Antibody Fv mutants against ribosomal protein eL30

The target is large ribosomal subunit protein eL30 from Yarrowia lipolytica.

Target sequence (residues named without a prefix): MTAPKSKKSGDNVNAKLGLAIKSGKYTLGYKSTIKALRQGKAKLVIIAGNTPALRKSEIEYYAMLAKCTVHHFQGGNNELGTSCGRLFRVGAVTIMDAGDSDILTAELS

Starting Fv and first reference (heavy chain H: and light chain L:, each numbered sequentially): VH: QVQLVQSGAEVKKPGASVKVSCKASGYTFTDYLMHWVRQAPGQGLEWMGRIYPEVGETKYAPRLQDRVTMTRDTSTSTVYMELSSLRSEDTAVYYCARPDGGGSIAYWGQGTTVTVSS VL: DVVMTQSPLSLPVTLGQPASISCKSSQSLVDLGGDTRLHWFQQRPGQSPRRLIYKVSNRDSGVPDRFSGSGSGTDFTLKISRVEAEDVGVYYCMQSIQGPRTFGQGTRLEIK

The predicted pose of the binder on its target:
């Protein structure tokens, strides 16, 4: 089997996120993201492209206060939900421990 | 309890290929990466690459990427590492190794000795 | 690639005395979440490697408390407070900040 080596950025983010979900600590959803940011537990927040502007701004505000990196997912909440291994839409994901995933390294952008 | 059991020792000629297997048990095979690390006689550890068994995604060390292929069989919970165009400097003990969710490598197989001699 | 440089490469120690092993990286090992991705392994003669410490200072289960890790950024140290006969072997640091993992050259600990 010949697998592509690091040339699909979308696939890289999906694989990194999936592994972080399986091996790390995380939470899904807007309210739990705000809570994790306020508690200082958030290491990375991922926001779906179609998250309402007011919610996006609030997440960014708390992330700035917590000095937590925000990644803007290139896709909607359908696609982000699928990347998290879920059958439902996900507007925001918070990583608190990346586990075995490289998602907290500098290679997301 | 986590166990990683590797295939037996191999002797190969230069230019041949070798395929080492690593059978995993005691955990959910598709939930964890599997790394491969080798060690030439009297030398240090060299990371070769890793595979994510759930999807088959691989990453290889740049020095080896043209010669190494990692695959898996989820039905037997087994990963394989194939190294082609063998050279005498590929003589080494080859380990499979699994992380434990800390971003590191935690569980190691018993090692497989591969000897490349003319 | 991240280069990991260990010193000393050979470390003869008298039983019961402390030992200290240095590991330096060519770049910062701190990830976006603030964790430092530096790990220590022990390989006893004839055995597979065994992890001792992950993320600089976290001791694995079953690792004696005479082993400790410290450091930050690019400079790291593994210390053994009182060397015992079972500590003979080679010690490696490893970084996991980049996809191609890299190890230090190893430090061979021997009892004089």
């Amino acid at each position: 089997m010949t697998a592509p080596k690091s040339k699909k950025s979308g696939d890289n983010v999906n694989a990194k996120l999936g592994l972080a979900i399986k091996s790390g600590k995380y939470t899904l959803g807007y309210k739990s993201t705000i809570k994790a940011l306020r508690q200082g537990k958030a290491k990375l927040v991922i926001i779906a492209g179609n998250t309402p502007a007011l919610r996006k701004s609030e997440i960014e505000y708390y992330a700035m206060l917590a000095k937590c990196t925000v990644h803007h997912f290139q896709g909607g909440n359908n696609e982000l939900g699928t990347s998290c291994g879920r059958l439902f839409r996900v507007g925001a994901v918070t990583i608190m421990d990346a586990g075995d995933s490289d998602i907290l390294t500098a290679e997301l952008s | 309890q986590v166990q990683l059991v590797q295939s037996g020792a191999e002797v190969k000629k230069p230019g041949a290929s070798v395929k080492v297997s690593c059978k995993a048990s005691g955990y959910t095979f598709t939930d964890y990466l599997m790394h491969w690390v080798r060690q030439a006689p009297g030398q240090g550890l060299e990371w070769m690459g890793r595979i994510y068994p759930e999807v088959g995604e691989t990453k290889y060390a740049p020095r080896l990427q043209d010669r190494v292929t990692m695959t898996r069989d989820t039905s037997t919970s087994t990963v394989y590492m194939e190294l082609s165009s063998l050279r005498s400097e590929d003589t080494a003990v080859y380990y499979c190794a699994r992380p434990d969710g800390g971003g590191s490598i935690a569980y190691w197989g018993q090692g497989t000795t591969v000897t490349v001699s003319s | 690639d991240v280069v990991m440089t260990q010193s000393p490469l050979s470390l003869p120690v008298t039983l019961g005395q402390p030992a200290s092993i240095s590991c330096k990286s060519s770049q910062s090992l701190v990830d976006l979440g603030g964790d430092t991705r530096l790990h220590w392994f022990q390989q006893r003669p004839g055995q597979s490697p065994r992890r001792l410490i992950y993320k600089v200072s976290n001791r694995d289960s079953g690792v004696p408390d005479r082993f400790s890790g410290s450091g930050s950024g690019t400079d790291f140290t593994l210390k053994i407070s009182r060397v015992e006969a079972e500590d003979v072997g080679v010690y490696y640091c490893m970084q996991s900040i980049q996809g191609p993992r890299t190890f230090g050259q190893g430090t061979r600990l021997e009892i004089k």

All structures and binding effects here come from computed models of the complex, not from measurements.

Q: H:L33 rests against target L19. Is H:L33->H tolerated without loss of affinity?

A: Yes, predicted affinity is about unchanged. The histidine keeps the L19 contact and hydrogen bonds to target D100, but the H:G101 bond to D100 and the H:D31 salt bridge to K22 disappear. Gains and losses may cancel, and the mutation is not kept.

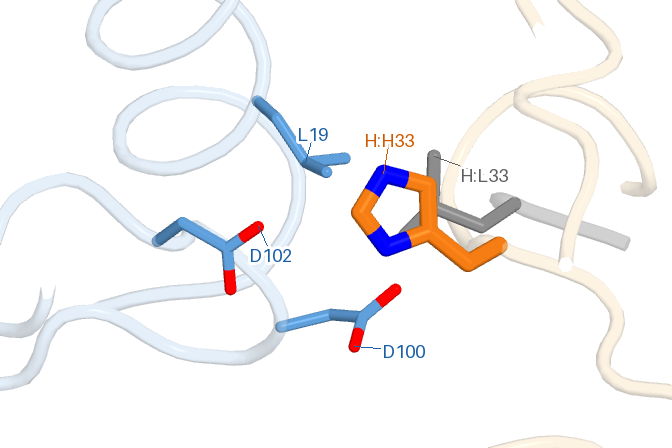
H:L33->H, with the old side chain in gray, the new one in orange and target L19, D100 and D102 in blue. Each close-up shows one of several predicted models, with close polar atoms joined by dashes; a bond that most other predictions lack is treated as absent in the text.

Q: The backbone of H:G101 hydrogen bonds to target D100. Does H:G101->S, combined with H:L33->H beside L19, favor or disfavor binding?

A: It does neither in the prediction, so the reference stands. The histidine again bonds to D100, while the serine loses that bond and only grazes D97 and G99. One grip on D100 may be replacing another.

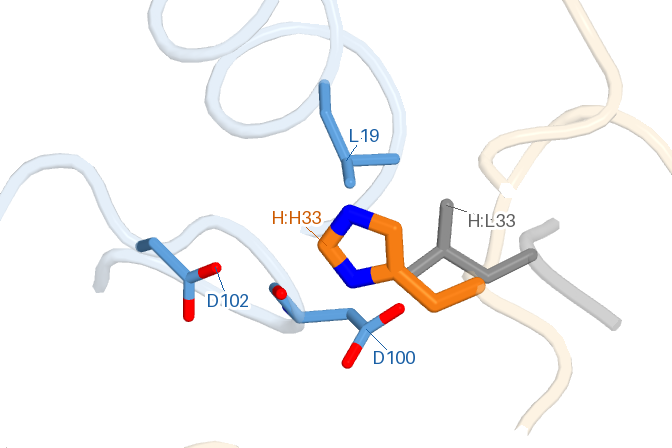
H:L33->H in the double mutant, with target L19, D100 and D102.

Q: L:D31 lies against target L104, and the L:G33 backbone bonds to K43. Is binding lost with L:D31->M and L:G33->L?

A: No, predicted binding is preserved. Methionine covers L104 and T105, and leucine leans on K43 in place of the hydrogen bond. The added packing may offset that loss and the loss of the L:R101 salt bridge to D102. Neither mutation is carried forward.

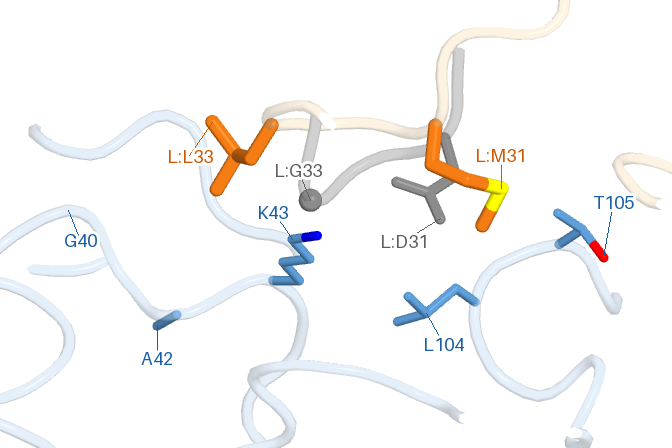
L:D31->M and L:G33->L near target K43, L104 and T105, with the old binder laid onto the new pose.

Q: H:G101 bonds to target D100, while L:Q98 has no steady partner on the target. Are H:G101->I and L:Q98->R tolerated together?

A: No, predicted affinity falls. The model cannot place this mutant with confidence, so there are no new contacts to interpret. A branched side chain may suit the CDR-H3 glycine site poorly, but the two mutations cannot be separated here.

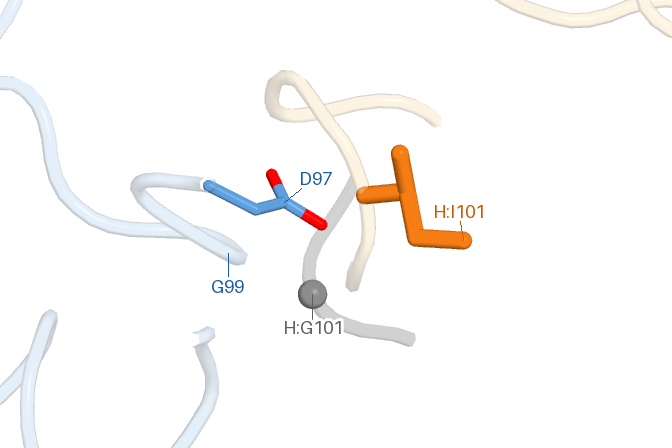
H:G101->I near target D97 and G99, with the old binder superposed on the new pose.

Q: H:E54 forms a salt bridge with target K22, and L:D31 touches L104. Does pairing H:E54->W with L:D31->A favor or disfavor binding?

A: It strongly disfavors predicted binding, and no reliable pose emerges. Tryptophan cannot supply the charge that pairs with K22, and alanine offers L104 less surface. Either change, or both, could be responsible.

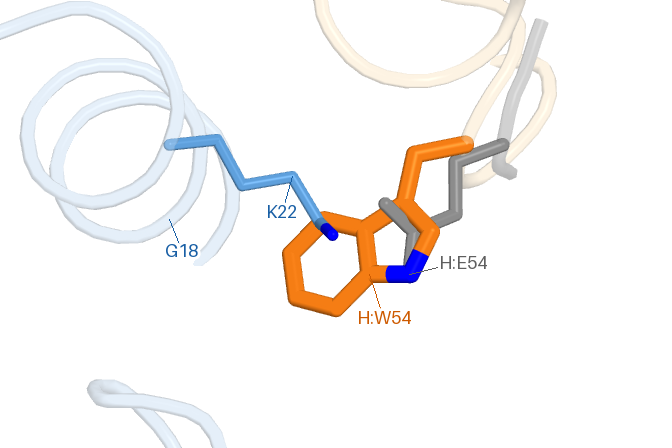
H:E54->W with target G18 and K22.

Q: L:G33 bonds through its backbone to target K43, and L:R101 pairs with D102. Is binding lost with L:G33->W and L:R101->K?

A: Yes, predicted binding declines sharply, and the binder's placement becomes uncertain. Tryptophan may be too bulky beside K43, and lysine keeps the charge but lacks arginine's forked tip for gripping a carboxylate. Their separate shares are unknown.

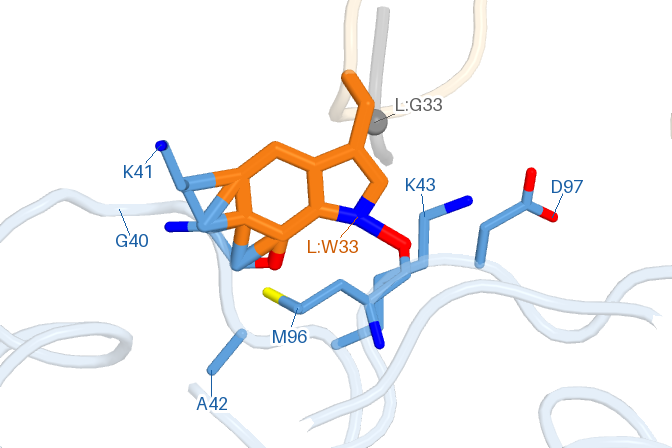
L:G33->W near target K41, K43 and D97, with the old binder overlaid on the new pose.

Q: Is H:G101->S tolerated on its own, replacing the glycine whose backbone bonds to target D100?

A: Probably not: predicted affinity appears to drop. The serine merely brushes D97 and G99, and both its D100 bond and the H:D31 salt bridge to K22 are absent. Glycine may allow a loop shape that serine resists, a cost that H:L33->H perhaps masks in the earlier pair.

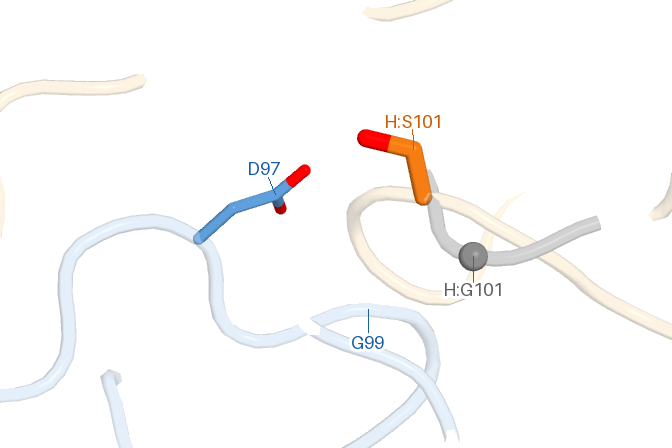
H:G101->S beside target D97 and G99, with the old binder laid onto the new pose.

Q: The next residue, H:G102, also makes a backbone hydrogen bond to target D100. Does H:G102->T favor or disfavor binding?

A: It greatly favors predicted binding, and this mutant becomes the reference. The backbone bond persists, and H:D100 now sits near target D100, a like-charge pairing, so the contacts do not explain the gain. Threonine is less flexible than glycine and may hold the loop in its binding shape.

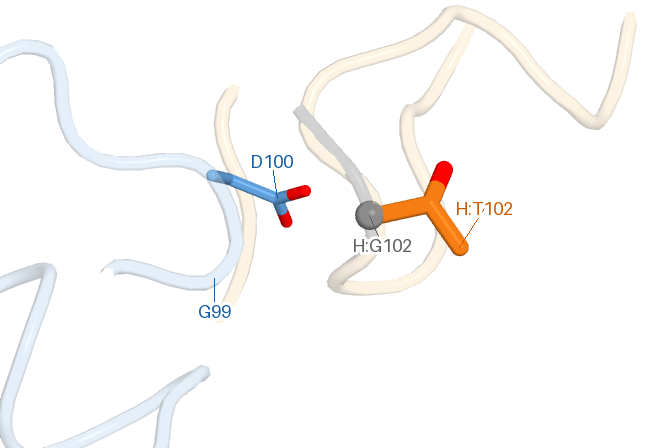
H:G102->T with target G99 and D100.

Q: L:P100, in CDR-L3, makes no lasting contact with the target. Is binding lost with L:P100->V?

A: No, the model shows a gain, and the mutation joins H:G102->T in the reference. Valine has no steady target contact either, and L:R37 stops packing against T105. The benefit is presumably indirect, perhaps through the shape of the loop that carries L:R101.

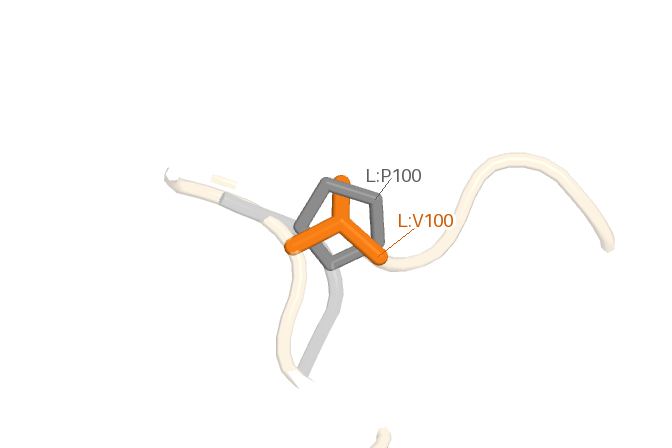
L:P100->V, with no target residue close enough to be drawn.

Q: With threonine now beside it, H:G101 still bonds to target D100. Is H:G101->H tolerated without loss of affinity?

A: No, computed affinity is lower. Histidine makes a backbone-to-backbone bond with D100, but H:T102 loses its bond to D100 and H:G103 its bond to G99. A side chain here seems to disturb the loop's hydrogen bonding, as the serine mutants also suggest.

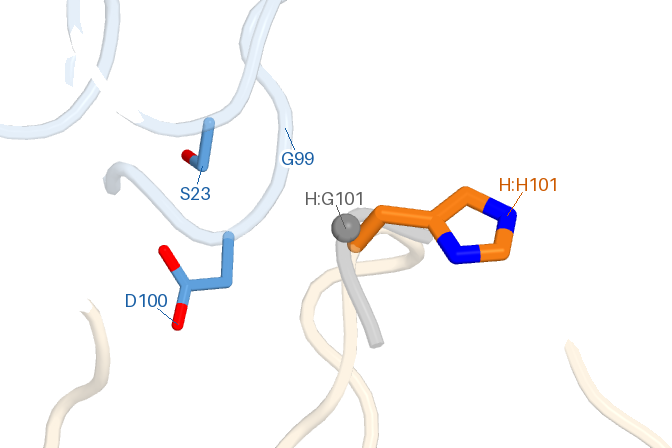
H:G101->H with target S23, G99 and D100.

Q: H:Y32, in CDR-H1, only skims target D100. Does H:Y32->H favor or disfavor binding?

A: It is predicted to do neither, and tyrosine stays. Histidine lightly touches L19 and D100, while elsewhere H:T58 gains bonds to the K8 backbone and L:G33 loses its bond to K43. The position is probably too peripheral for the choice of ring to matter.

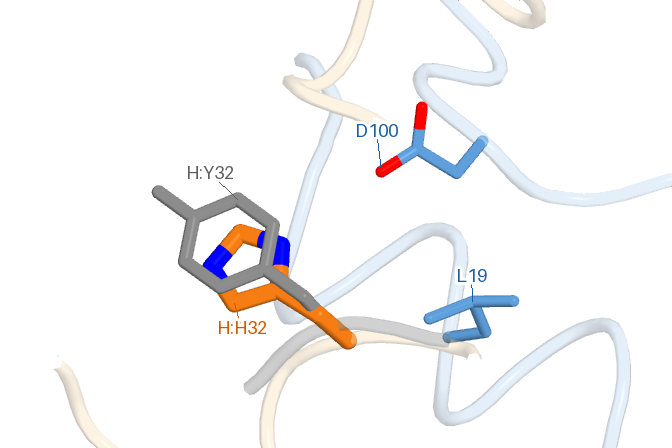
H:Y32->H with target L19 and D100.

Q: H:E57 just reaches target G10, and L:I97 just reaches T105. Is binding lost with H:E57->N and L:I97->Q?

A: No, predicted binding improves slightly, and both mutations enter the reference. Asparagine settles against G10, glutamine settles against T105, and L:R37 regains its T105 contact. Neutral amides may fit these polar loop surfaces better, though neither mutation can be credited alone.

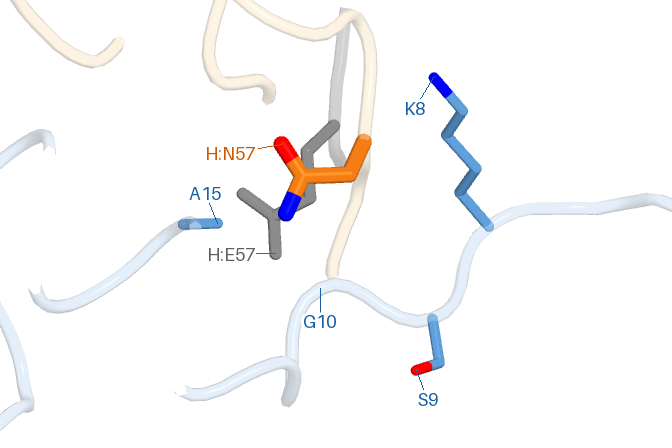
H:E57->N with target K8, S9, G10 and A15.

Q: H:R50 makes only glancing contact with target G10. Is H:R50->Y tolerated?

A: Yes, with modelled affinity about the same, and it is not adopted. Tyrosine grazes D102 instead. The light chain gains contacts with T105 but loses the L:G99 backbone bond to E107. Neither side chain at this position seems to contribute much directly.

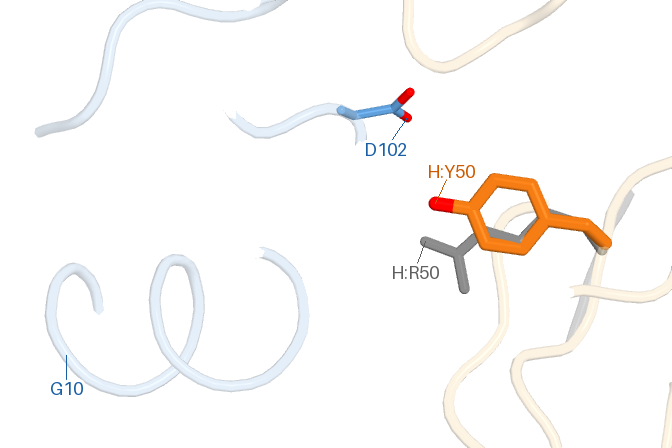
H:R50->Y with target G10 and D102.

Q: H:P99, in CDR-H3, sits against target D100. Does H:P99->R favor or disfavor binding?

A: It heavily disfavors binding in the model. Arginine does form a salt bridge with D100, but the backbone bonds from H:G101 and H:T102 to that residue vanish. Proline probably shapes the loop around the aspartate, and a new charge pair seems a poor substitute for that arrangement.

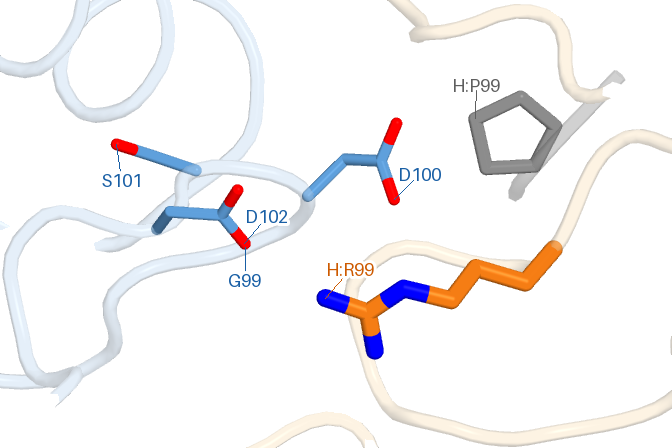
H:P99->R with target G99, D100, S101 and D102.

Q: The ring of H:Y52 lies on L19, in a target helix. Is binding lost with H:Y52->L?

A: No, it is expected to be preserved, and the reference is unchanged. Leucine touches A15 and L19 only lightly, H:E54 stops packing against K22, and L:L32 picks up S109. A smaller hydrophobic residue appears sufficient here.

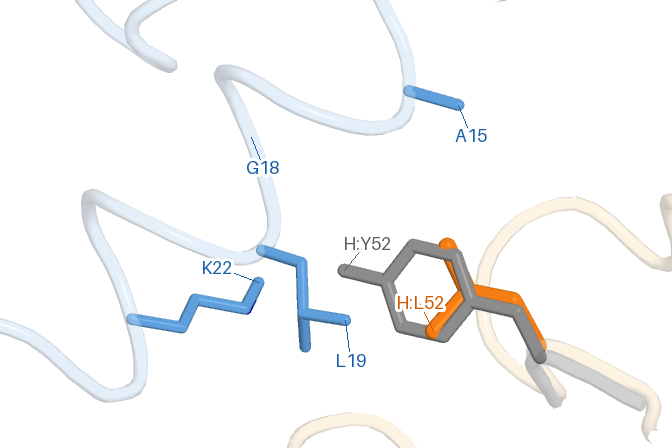
H:Y52->L with target A15, G18, L19 and K22.

Q: L:R37 hydrogen bonds to the backbone of target S101 and presses against T105. Is L:R37->V tolerated without loss of affinity?

A: No, predicted affinity drops. Valine makes no steady target contact, and the contacts of L:Q97 with T105 and L:G99 with E107 go too. New heavy-chain bonds to K7 and S9 do not compensate. Arginine's long reach probably helps secure this target loop.

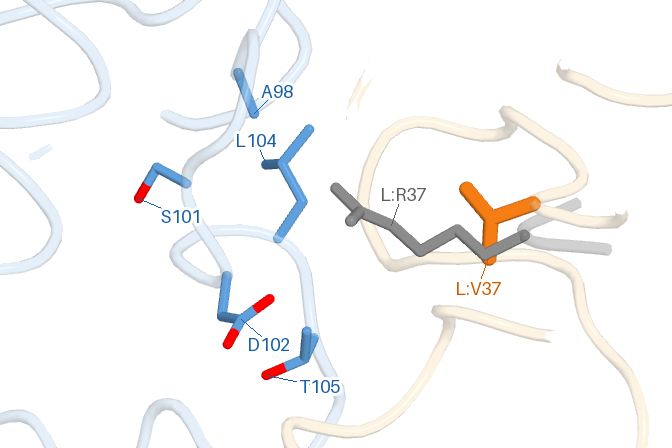
L:R37->V with target S101, D102, L104 and T105.

Q: In the present reference, L:G33 has only faint contact with target K43 and L104. Does L:G33->Y favor or disfavor binding?

A: It slightly disfavors predicted binding. Tyrosine bonds to the backbones of K43, K67 and T69 and lies against K43 and C68. However, H:G103 loses its bond to G99, and packing is lost between L:D31 and L104 and between H:E54 and K22. The ring may win its contacts by shifting the binder away from more useful ones.

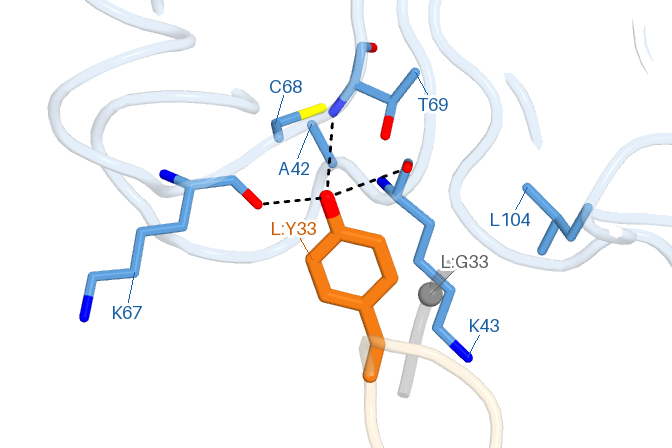
L:G33->Y with target K43, K67, C68 and T69.

Q: H:N57 rests on target G10, while L:R37 holds S101 and T105. Is binding lost with H:N57->D and L:R37->H?

A: Yes, computed binding declines. Aspartate adds a bond to the G10 backbone but brings its charge near D11. Histidine loses the arginine's contacts, and those of L:Q97 and L:G99 go as well. The resemblance to L:R37->V points to the shorter light-chain residue, though repulsion from D11 may contribute.

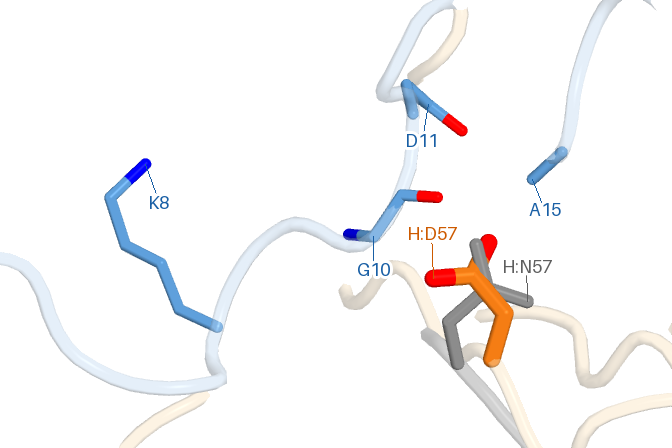
H:N57->D with target K8, G10, D11 and A15.

Q: The H:T102 backbone bonds to target D100, and L:Q97 lies against T105. Are H:T102->G and L:Q97->V tolerated together?

A: No, modelled affinity decreases. Glycine keeps the D100 bond, but valine scarcely reaches T105, L:R37 slips off T105, and L:G99 loses E107. The earlier gain from H:G102->T alone suggests that reversing it is costly, and valine may add to the loss.

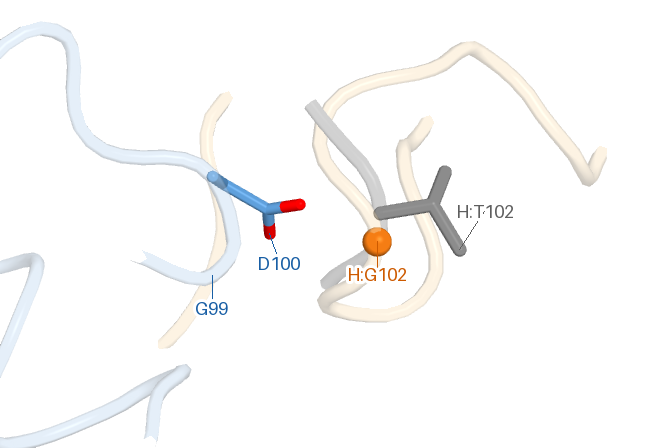
H:T102->G with target G99 and D100.

The best design overall carries H:E57->N, H:G102->T, L:I97->Q and L:P100->V. Its predicted binding is far better than that of the starting Fv, and its interface is modelled with confidence.

Final sequence: VH: QVQLVQSGAEVKKPGASVKVSCKASGYTFTDYLMHWVRQAPGQGLEWMGRIYPEVGNTKYAPRLQDRVTMTRDTSTSTVYMELSSLRSEDTAVYYCARPDGTGSIAYWGQGTTVTVSS VL: DVVMTQSPLSLPVTLGQPASISCKSSQSLVDLGGDTRLHWFQQRPGQSPRRLIYKVSNRDSGVPDRFSGSGSGTDFTLKISRVEAEDVGVYYCMQSQQGVRTFGQGTRLEIK

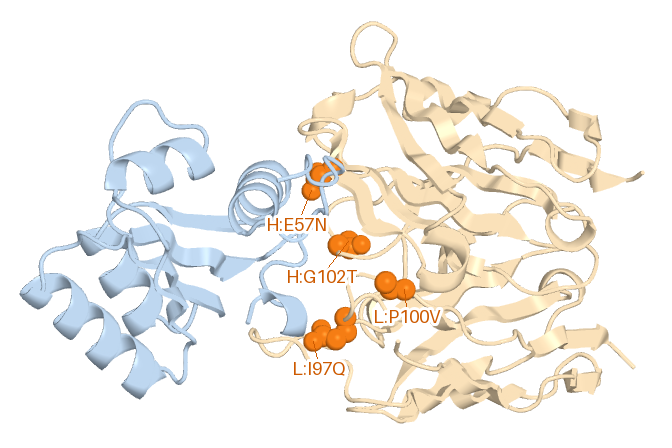
The whole final complex, with the target in pale blue, the binder in pale orange and side chains that differ from the start as orange spheres.

The predictions favor a binder that holds the target stretch from G99 to E107 largely through backbone hydrogen bonds. CDR-H3 surrounds target D100 and does best with proline at H:99, glycine at H:101 and threonine at H:102, while H:G103 bonds to G99 and D100. The light chain continues the grip, with L:D31 and L:L32 on L104, L:R101 paired with D102, the long L:R37 reaching S101 and T105, and L:G99 bonded to E107. Valine is preferred to proline at L:100, apparently for indirect reasons.

On the target helix, the favored design meets K22 with the acidic H:D31 and H:E54 and covers L19 with H:L33 and H:Y52, where histidine and leucine, respectively, also serve. Amides at H:57 and L:97 together give a small predicted benefit.

The models argue against adding a side chain at H:101, shortening L:R37 or placing a large aromatic ring at L:33. They also caution against any new salt bridge or packing contact that comes at the cost of the backbone bonds around target G99 and D100.